Q: A phenylalanine in a loop of the target, a DUF2829 domain-containing protein from Bacillales, meets a tryptophan of a 66-residue minibinder.
The target sequence is METVEYELCEKCEQAMVDAGVVGLTTEEMKEQQAEFDFGMAISFLKEGEKVARKGWNGKGMWIYLVRGTNIPKSNLRNEAALQIADSPLETVQINSHIDMKAADGSIVIGWLASQTDMLAEDWVLV
The binder starts as MSEIVEAIIDYLEKKFPDNPEFQKILKKMKTMTIDEIIEYIKSILDKVSAETKWALSNLLKLLKKQ

This is the structural model for those sequences.
């Protein structure tokens, strides 16, 4: 009988790898298009990663987190400035939000997750 | 700790040489029972980097099947 204990340790290690207990690095996840749930998508978003549903078919369409900021009121432009023109505050809070880079190259400010998006398990890193 | 779990931890140590957060977690798990590892992972999943969270989530799924 050869050294069964050593063989079992090697086979256990290989079986764990074969069973998909594989920790992928972030680079490997991008290369392999590893799929994850929305909870992981949020975790990646908070770290500055871009994520997409795999069903968005590589159309150059993804979401990303825009971190909130507090800016001088004078830095607002367009319609937002009009809403607070009479505010006594010198600054305005811009809350954190998620934007979408849409397939046509436009930016959708304030992407809203559908329940289908929140329950999806086909999120990938871009 | 079972030989299977120890082998998985050793594999993960080799896989993530540039993740010091994960290295510390893996070392700590070597001193734990399987039940302790499960509870430890649950307690830190929301506090670790996404890379570490992905690997720990997969490990947790495997451990719960045991």
């Amino acid at each position: 009988m050869e050294t069964v204990e050593y063989e079992l340790c090697e086979k256990c290690e290989q079986a764990m790898v074969d069973a998909g207990v594989v920790g992928l690095t972030t680079e490997e996840m991008k290369e392999q298009q590893a799929e994850f749930d929305f909870g992981m998508a949020i975790s990646f978003l908070k770290e500055g990663e871009k994520v997409a549903r795999k069903g968005w078919n590589g159309k150059g369409m993804w979401i990303y987190l825009v971190r909130g900021t507090n800016i001088p009121k004078s830095n607002l432009r367009n319609e937002a400035a009009l809403q607070i023109a009479d505010s006594p505050l010198e600054t305005v809070q811009i809350n954190s939000h998620i934007d979408m880079k849409a397939a046509d190259g436009s930016i959708v400010i304030g992407w809203l997750a559908s329940q289908t998006d929140m329950l999806a398990e086909d999120w990938v890193l871009v | 700790m079972s030989e299977i779990v120890e082998a998985i931890i050793d594999y993960l140590e080799k896989k993530f040489p540039d993740n010091p957060e994960f290295q510390k977690i893996l070392k700590k798990m070597k001193t734990m029972t399987i039940d302790e590892i499960i509870e430890y992972i649950k307690s830190i999943l929301d506090k670790v980097s996404a890379e570490t969270k992905w690997a720990l989530s997969n490990l947790l799924k495997l451990l719960k099947k045991q």
How do they fit together?

A: All structures and outcomes here are computed rather than measured, with each effect resting on a model's rating of the interface. That phenylalanine is the target's F36, which joins M29 and M40 against W54 in binder helix 4. Binder helix 1 lies against the target's C12 and M16. Each variant edits the running best, initially this starting binder, and is compared with it.

Q: What does V48Y do, in the binder loop before helix 4?

A: It is predicted to be harmful. Valine grazes the target's E47, whereas tyrosine finds no lasting partner, and binder I4 loses target C12. The larger ring apparently adds nothing to the interface.

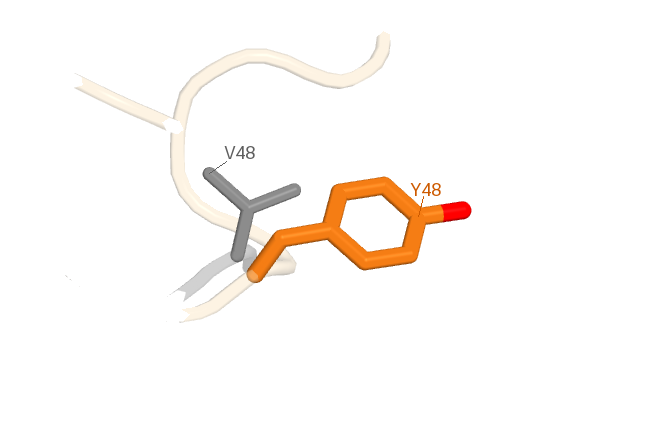
V48Y, with no target residue close enough to draw; close-ups show old side chains in gray, new ones in orange and target residues in blue. Throughout, dashed lines are the polar contacts of just the one model drawn; a bond that most other predictions lack is treated as absent in the text.

Q: And I8M in helix 1, with E51D in helix 4?

A: The pair is predicted to be very harmful. Position 8 trades the target's M16 for A15 and A19. Binder E51 rests on target T25 and hydrogen-bonds to the backbone of T26, but aspartate, one carbon shorter, loses both interactions. The binder also shifts. Lost reach is a plausible cause, though the edits are not separated.

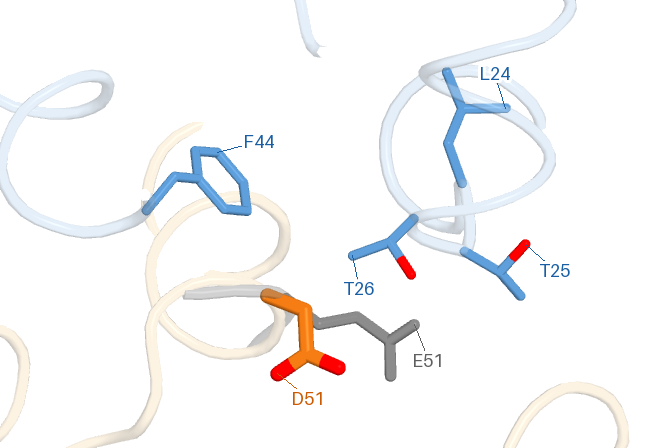
E51D with target L24, T25, T26 and F44.

Q: How does E3D fare, early in helix 1?

A: It is predicted to be harmless, leaving things about level. Neither acid holds a steady target contact, and binder I4 lets go of target C12 at no evident cost.

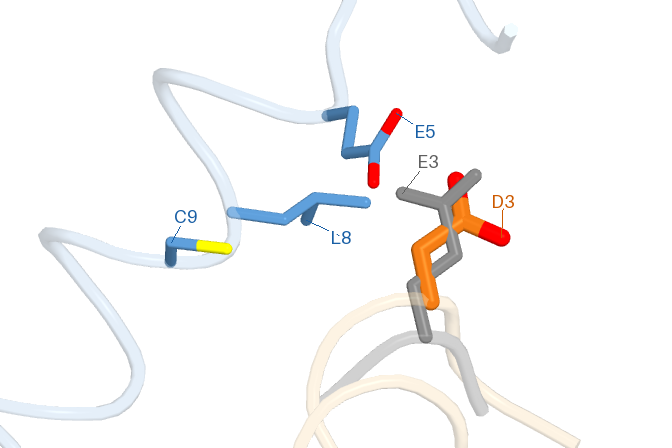
E3D with target E5, L8 and C9.

Q: What about I8K?

A: The predicted effect is neutral. Lysine lies against the target's A19 instead of M16. Its hydrocarbon stem may be an adequate substitute for isoleucine, but the running best stays unchanged.

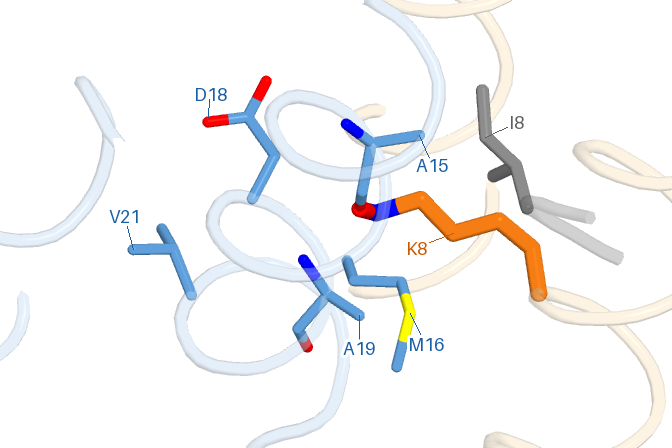
I8K with target A15, M16, D18, A19 and V21.

Q: Suppose I8V comes with E51F.

A: Together they are predicted to be strongly harmful. Valine meets the target's A15 and A19 in place of M16. Phenylalanine only brushes target L24 and F44 and cannot hydrogen-bond to T26, while binder W54 trades target F36 for L24. Since position 8 tolerates lysine, suspicion leans toward E51F.

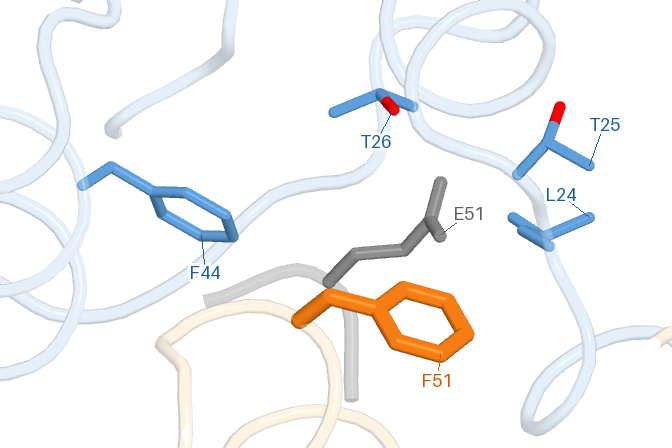
E51F with target L24, T25, T26 and F44.

Q: What happens with A7M in helix 1?

A: This edit is predicted to be helpful, and it enters the running best. Alanine has no steady partner, while methionine reaches the target's C12 and A15, probably covering nonpolar surface that alanine is too short to reach. Nearby, binder I4 moves from target C12 to A15, and I8 picks up D18 and A19.

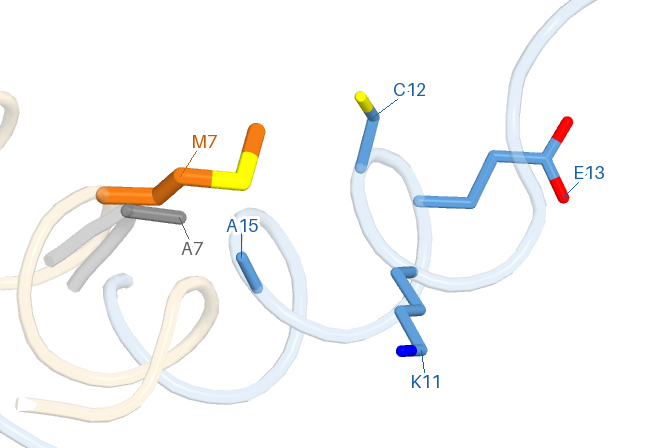
A7M with target K11, C12, E13 and A15.

Q: How about L12Y in helix 1, with N58H in helix 4?

A: The combination is predicted to be very harmful. Position 12 moves from the target's V22 to G23. Histidine still touches target V22 but lacks the asparagine's hydrogen bond to its backbone, and the binder shifts position. Either the missing bond or a poorly accommodated tyrosine could be responsible.

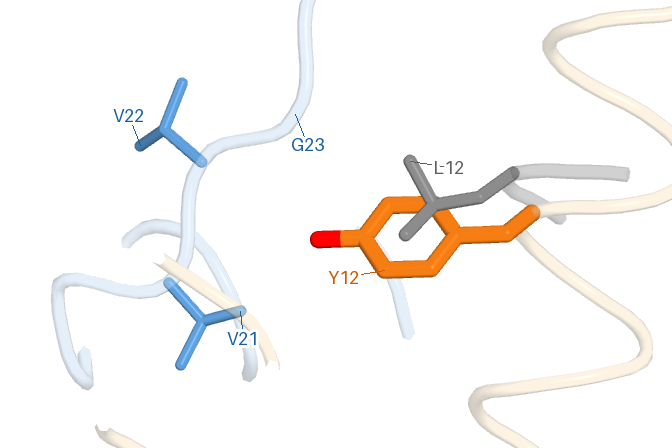
L12Y with target V21, V22 and G23.

Q: What does E51M do on its own?

A: It is predicted to be harmful. The glutamate hydrogen-bonds to the target's T26 and its backbone, whereas methionine merely skims L24, T25, T26 and F44. The side chains are similar in length, so reach seems insufficient without a good hydrogen-bond acceptor.

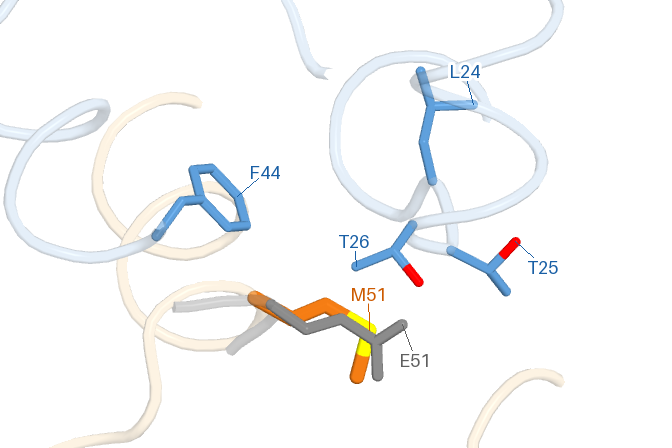
E51M with target L24, T25, T26 and F44.

Q: And K53L with L59I, both in helix 4?

A: The prediction is that they are harmful. Leucine keeps the lysine's contact with target M40 but cannot hydrogen-bond to S43. Isoleucine settles more closely on target V22, which binder L12 loses. The missing polar tip may matter, but neither edit is isolated.

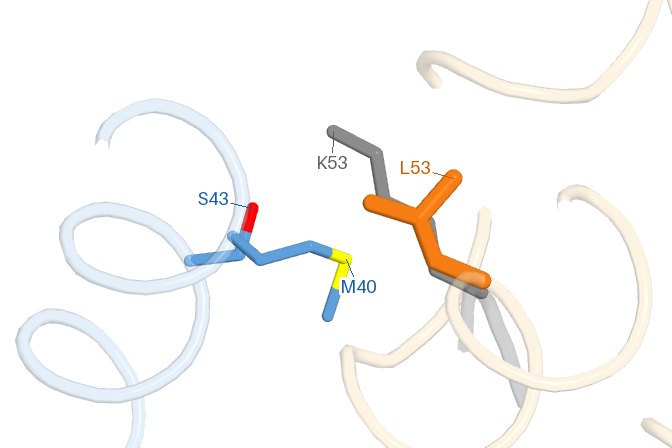
K53L with target M40 and S43.

Q: What if E3I accompanies E51D?

A: That variant is predicted to be severely harmful. Position 3 gives up only a faint touch on the target's K11, while aspartate loses the hydrogen bonds to target T26. Both pairs containing E51D fare badly, which suggests the acid needs its full length.

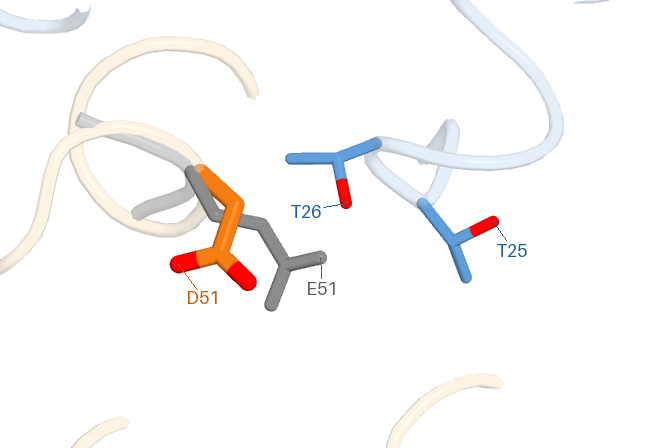
E51D with target T25 and T26.

Q: How do L59T and L62N fare, toward the end of helix 4?

A: They are predicted to be harmful. Binder L59 grazes the target's V22 and L62 rests against D18, but neither replacement keeps a steady contact. Binder I4 and I8 lose contacts too. Smaller, more polar side chains seem to suit this largely nonpolar stretch poorly.

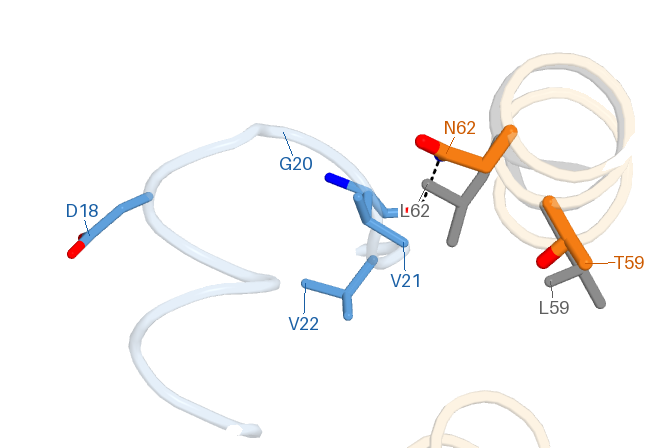
L62N and L59T with target D18, G20, V21 and V22.

Q: What about V48L with K53Q?

A: This pairing is predicted to be harmful. Leucine barely reaches the target's E47, and glutamine preserves both the contact with M40 and the hydrogen bond to S43. Elsewhere, binder K15 loses its bond to the backbone of target G23, and binder I8 and L62 leave target D18. The contacts at the edited positions do not explain the decline.

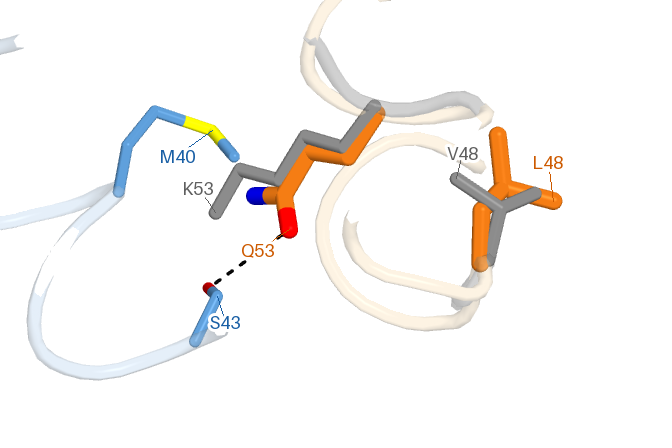
K53Q and V48L with target M40 and S43.

Q: What comes of W54D?

A: It is predicted to be very harmful, and the binder can no longer be placed with confidence. Tryptophan spreads across the target's M29, F36 and M40. A small, charged aspartate presumably cannot cover that greasy patch and would be costly to bury.

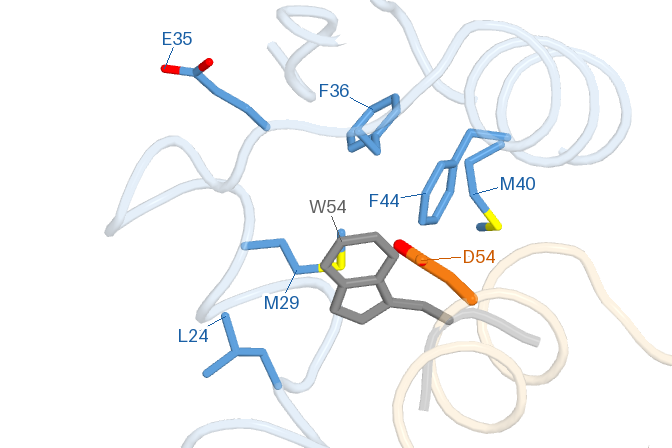
W54D, laid onto the earlier design's pose, with target L24, M29, E35, F36, M40 and F44.

Q: And A55N, in helix 4?

A: It is predicted to be helpful and joins A7M in the running best. Alanine only brushes the target's V22 and G23, whereas asparagine hydrogen-bonds to the backbone of L24. Loops often leave backbone groups free, and the amide appears to satisfy one. Binder W54 also gains target L24, E51 regains T25, and I8 returns to M16.

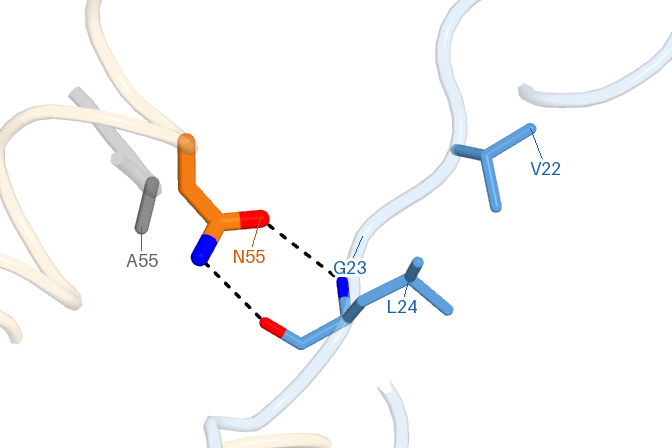
A55N with target V22, G23 and L24.

Q: What do L12F and L62M do together?

A: They are predicted to be helpful, and both are carried forward. Binder L12 hardly touches the target's M16 and G23, but phenylalanine sits against both and against V21. Methionine keeps the leucine's contacts with target A19 and V21, and binder W54 gains V22 and A34. Fuller packing by the ring is plausible, though the credit belongs to the pair. The earlier tyrosine came with different neighbours, so its hydroxyl cannot be singled out.

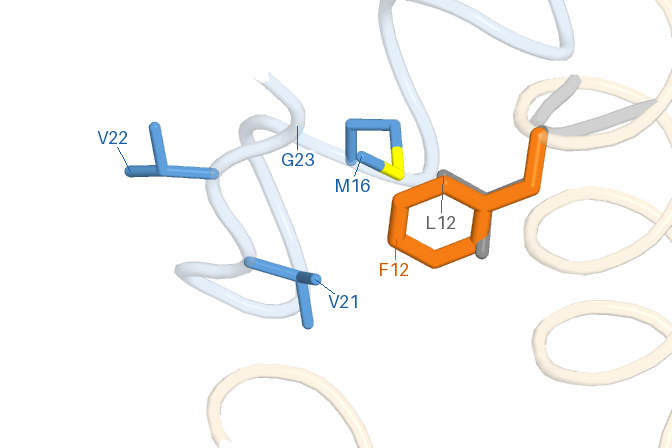
L12F with target M16, V21, V22 and G23.

Q: How does W54F compare?

A: It is predicted to be harmful. Phenylalanine keeps the target's L24, M29 and M40 and gains F36, but gives up V22 and A34. Binder N58 also loses its bond to the backbone of target V22. The smaller ring seems to serve the patch only partly.

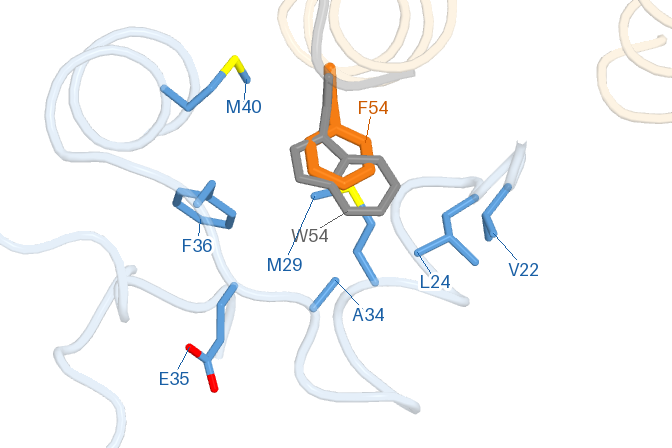
W54F with target V22, L24, M29, A34, E35, F36 and M40.

Q: And K14R, in helix 1?

A: Though it preserves the charge, it is predicted to be harmful. Lysine skims the target's L8, while arginine leans on C9. Binder Y11 and F16 gain target G23, but I8 loses A15, and W54 and N58 lose their hold on V22. That rearrangement may outweigh the new contact.

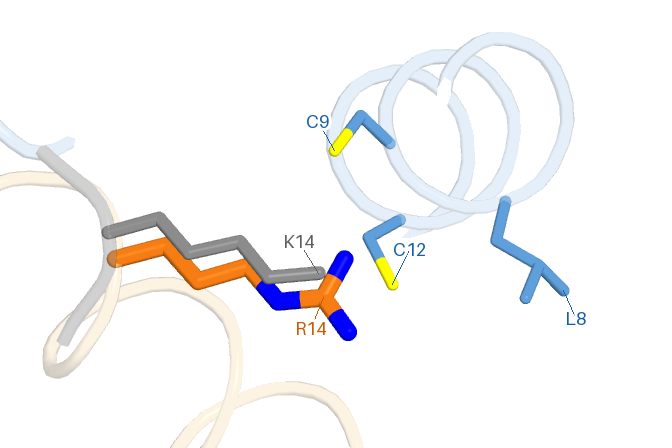
K14R with target L8, C9 and C12.

Q: Which design is best overall?

A: The one carrying A7M, L12F, A55N and L62M, with a confidently modelled interface predicted to be far better than the start.
Its sequence is MSEIVEMIIDYFEKKFPDNPEFQKILKKMKTMTIDEIIEYIKSILDKVSAETKWNLSNLLKMLKKQ

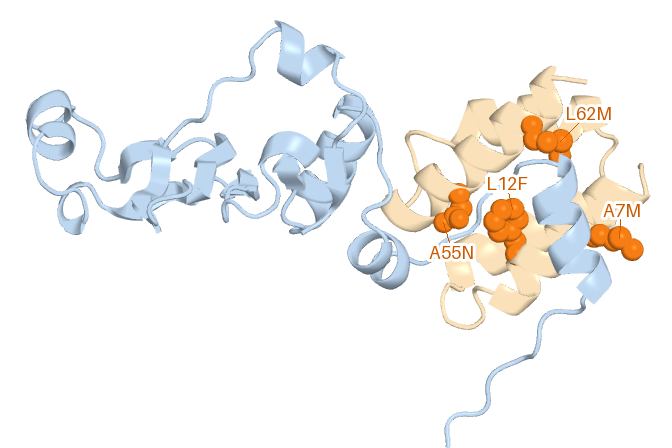
The final complex, with the target pale blue, the binder pale orange and side chains that differ from the start as orange spheres.

Q: What does this target want from a binder?

A: The predictions favor a large aromatic at binder position 54, with tryptophan covering the target's V22, L24, M29, A34 and M40. Around it they favor polar side chains that reach the target's loop backbone: binder E51 to target T26, N55 to L24 and, less certainly, N58 to V22. Binder K53 meets target M40 and S43, and K15 forms a salt bridge with target E28, though neither is examined alone.

They also favor ample nonpolar side chains along the target's K11 to V21 stretch: methionine at binder position 7, and phenylalanine at 12 paired with methionine at 62. Binder positions 3 and 8 tolerate aspartate and lysine respectively. The predictions argue against shrinking W54, shortening E51 or making it nonpolar, making 59 and 62 polar together, and putting tyrosine at 48 or arginine at 14.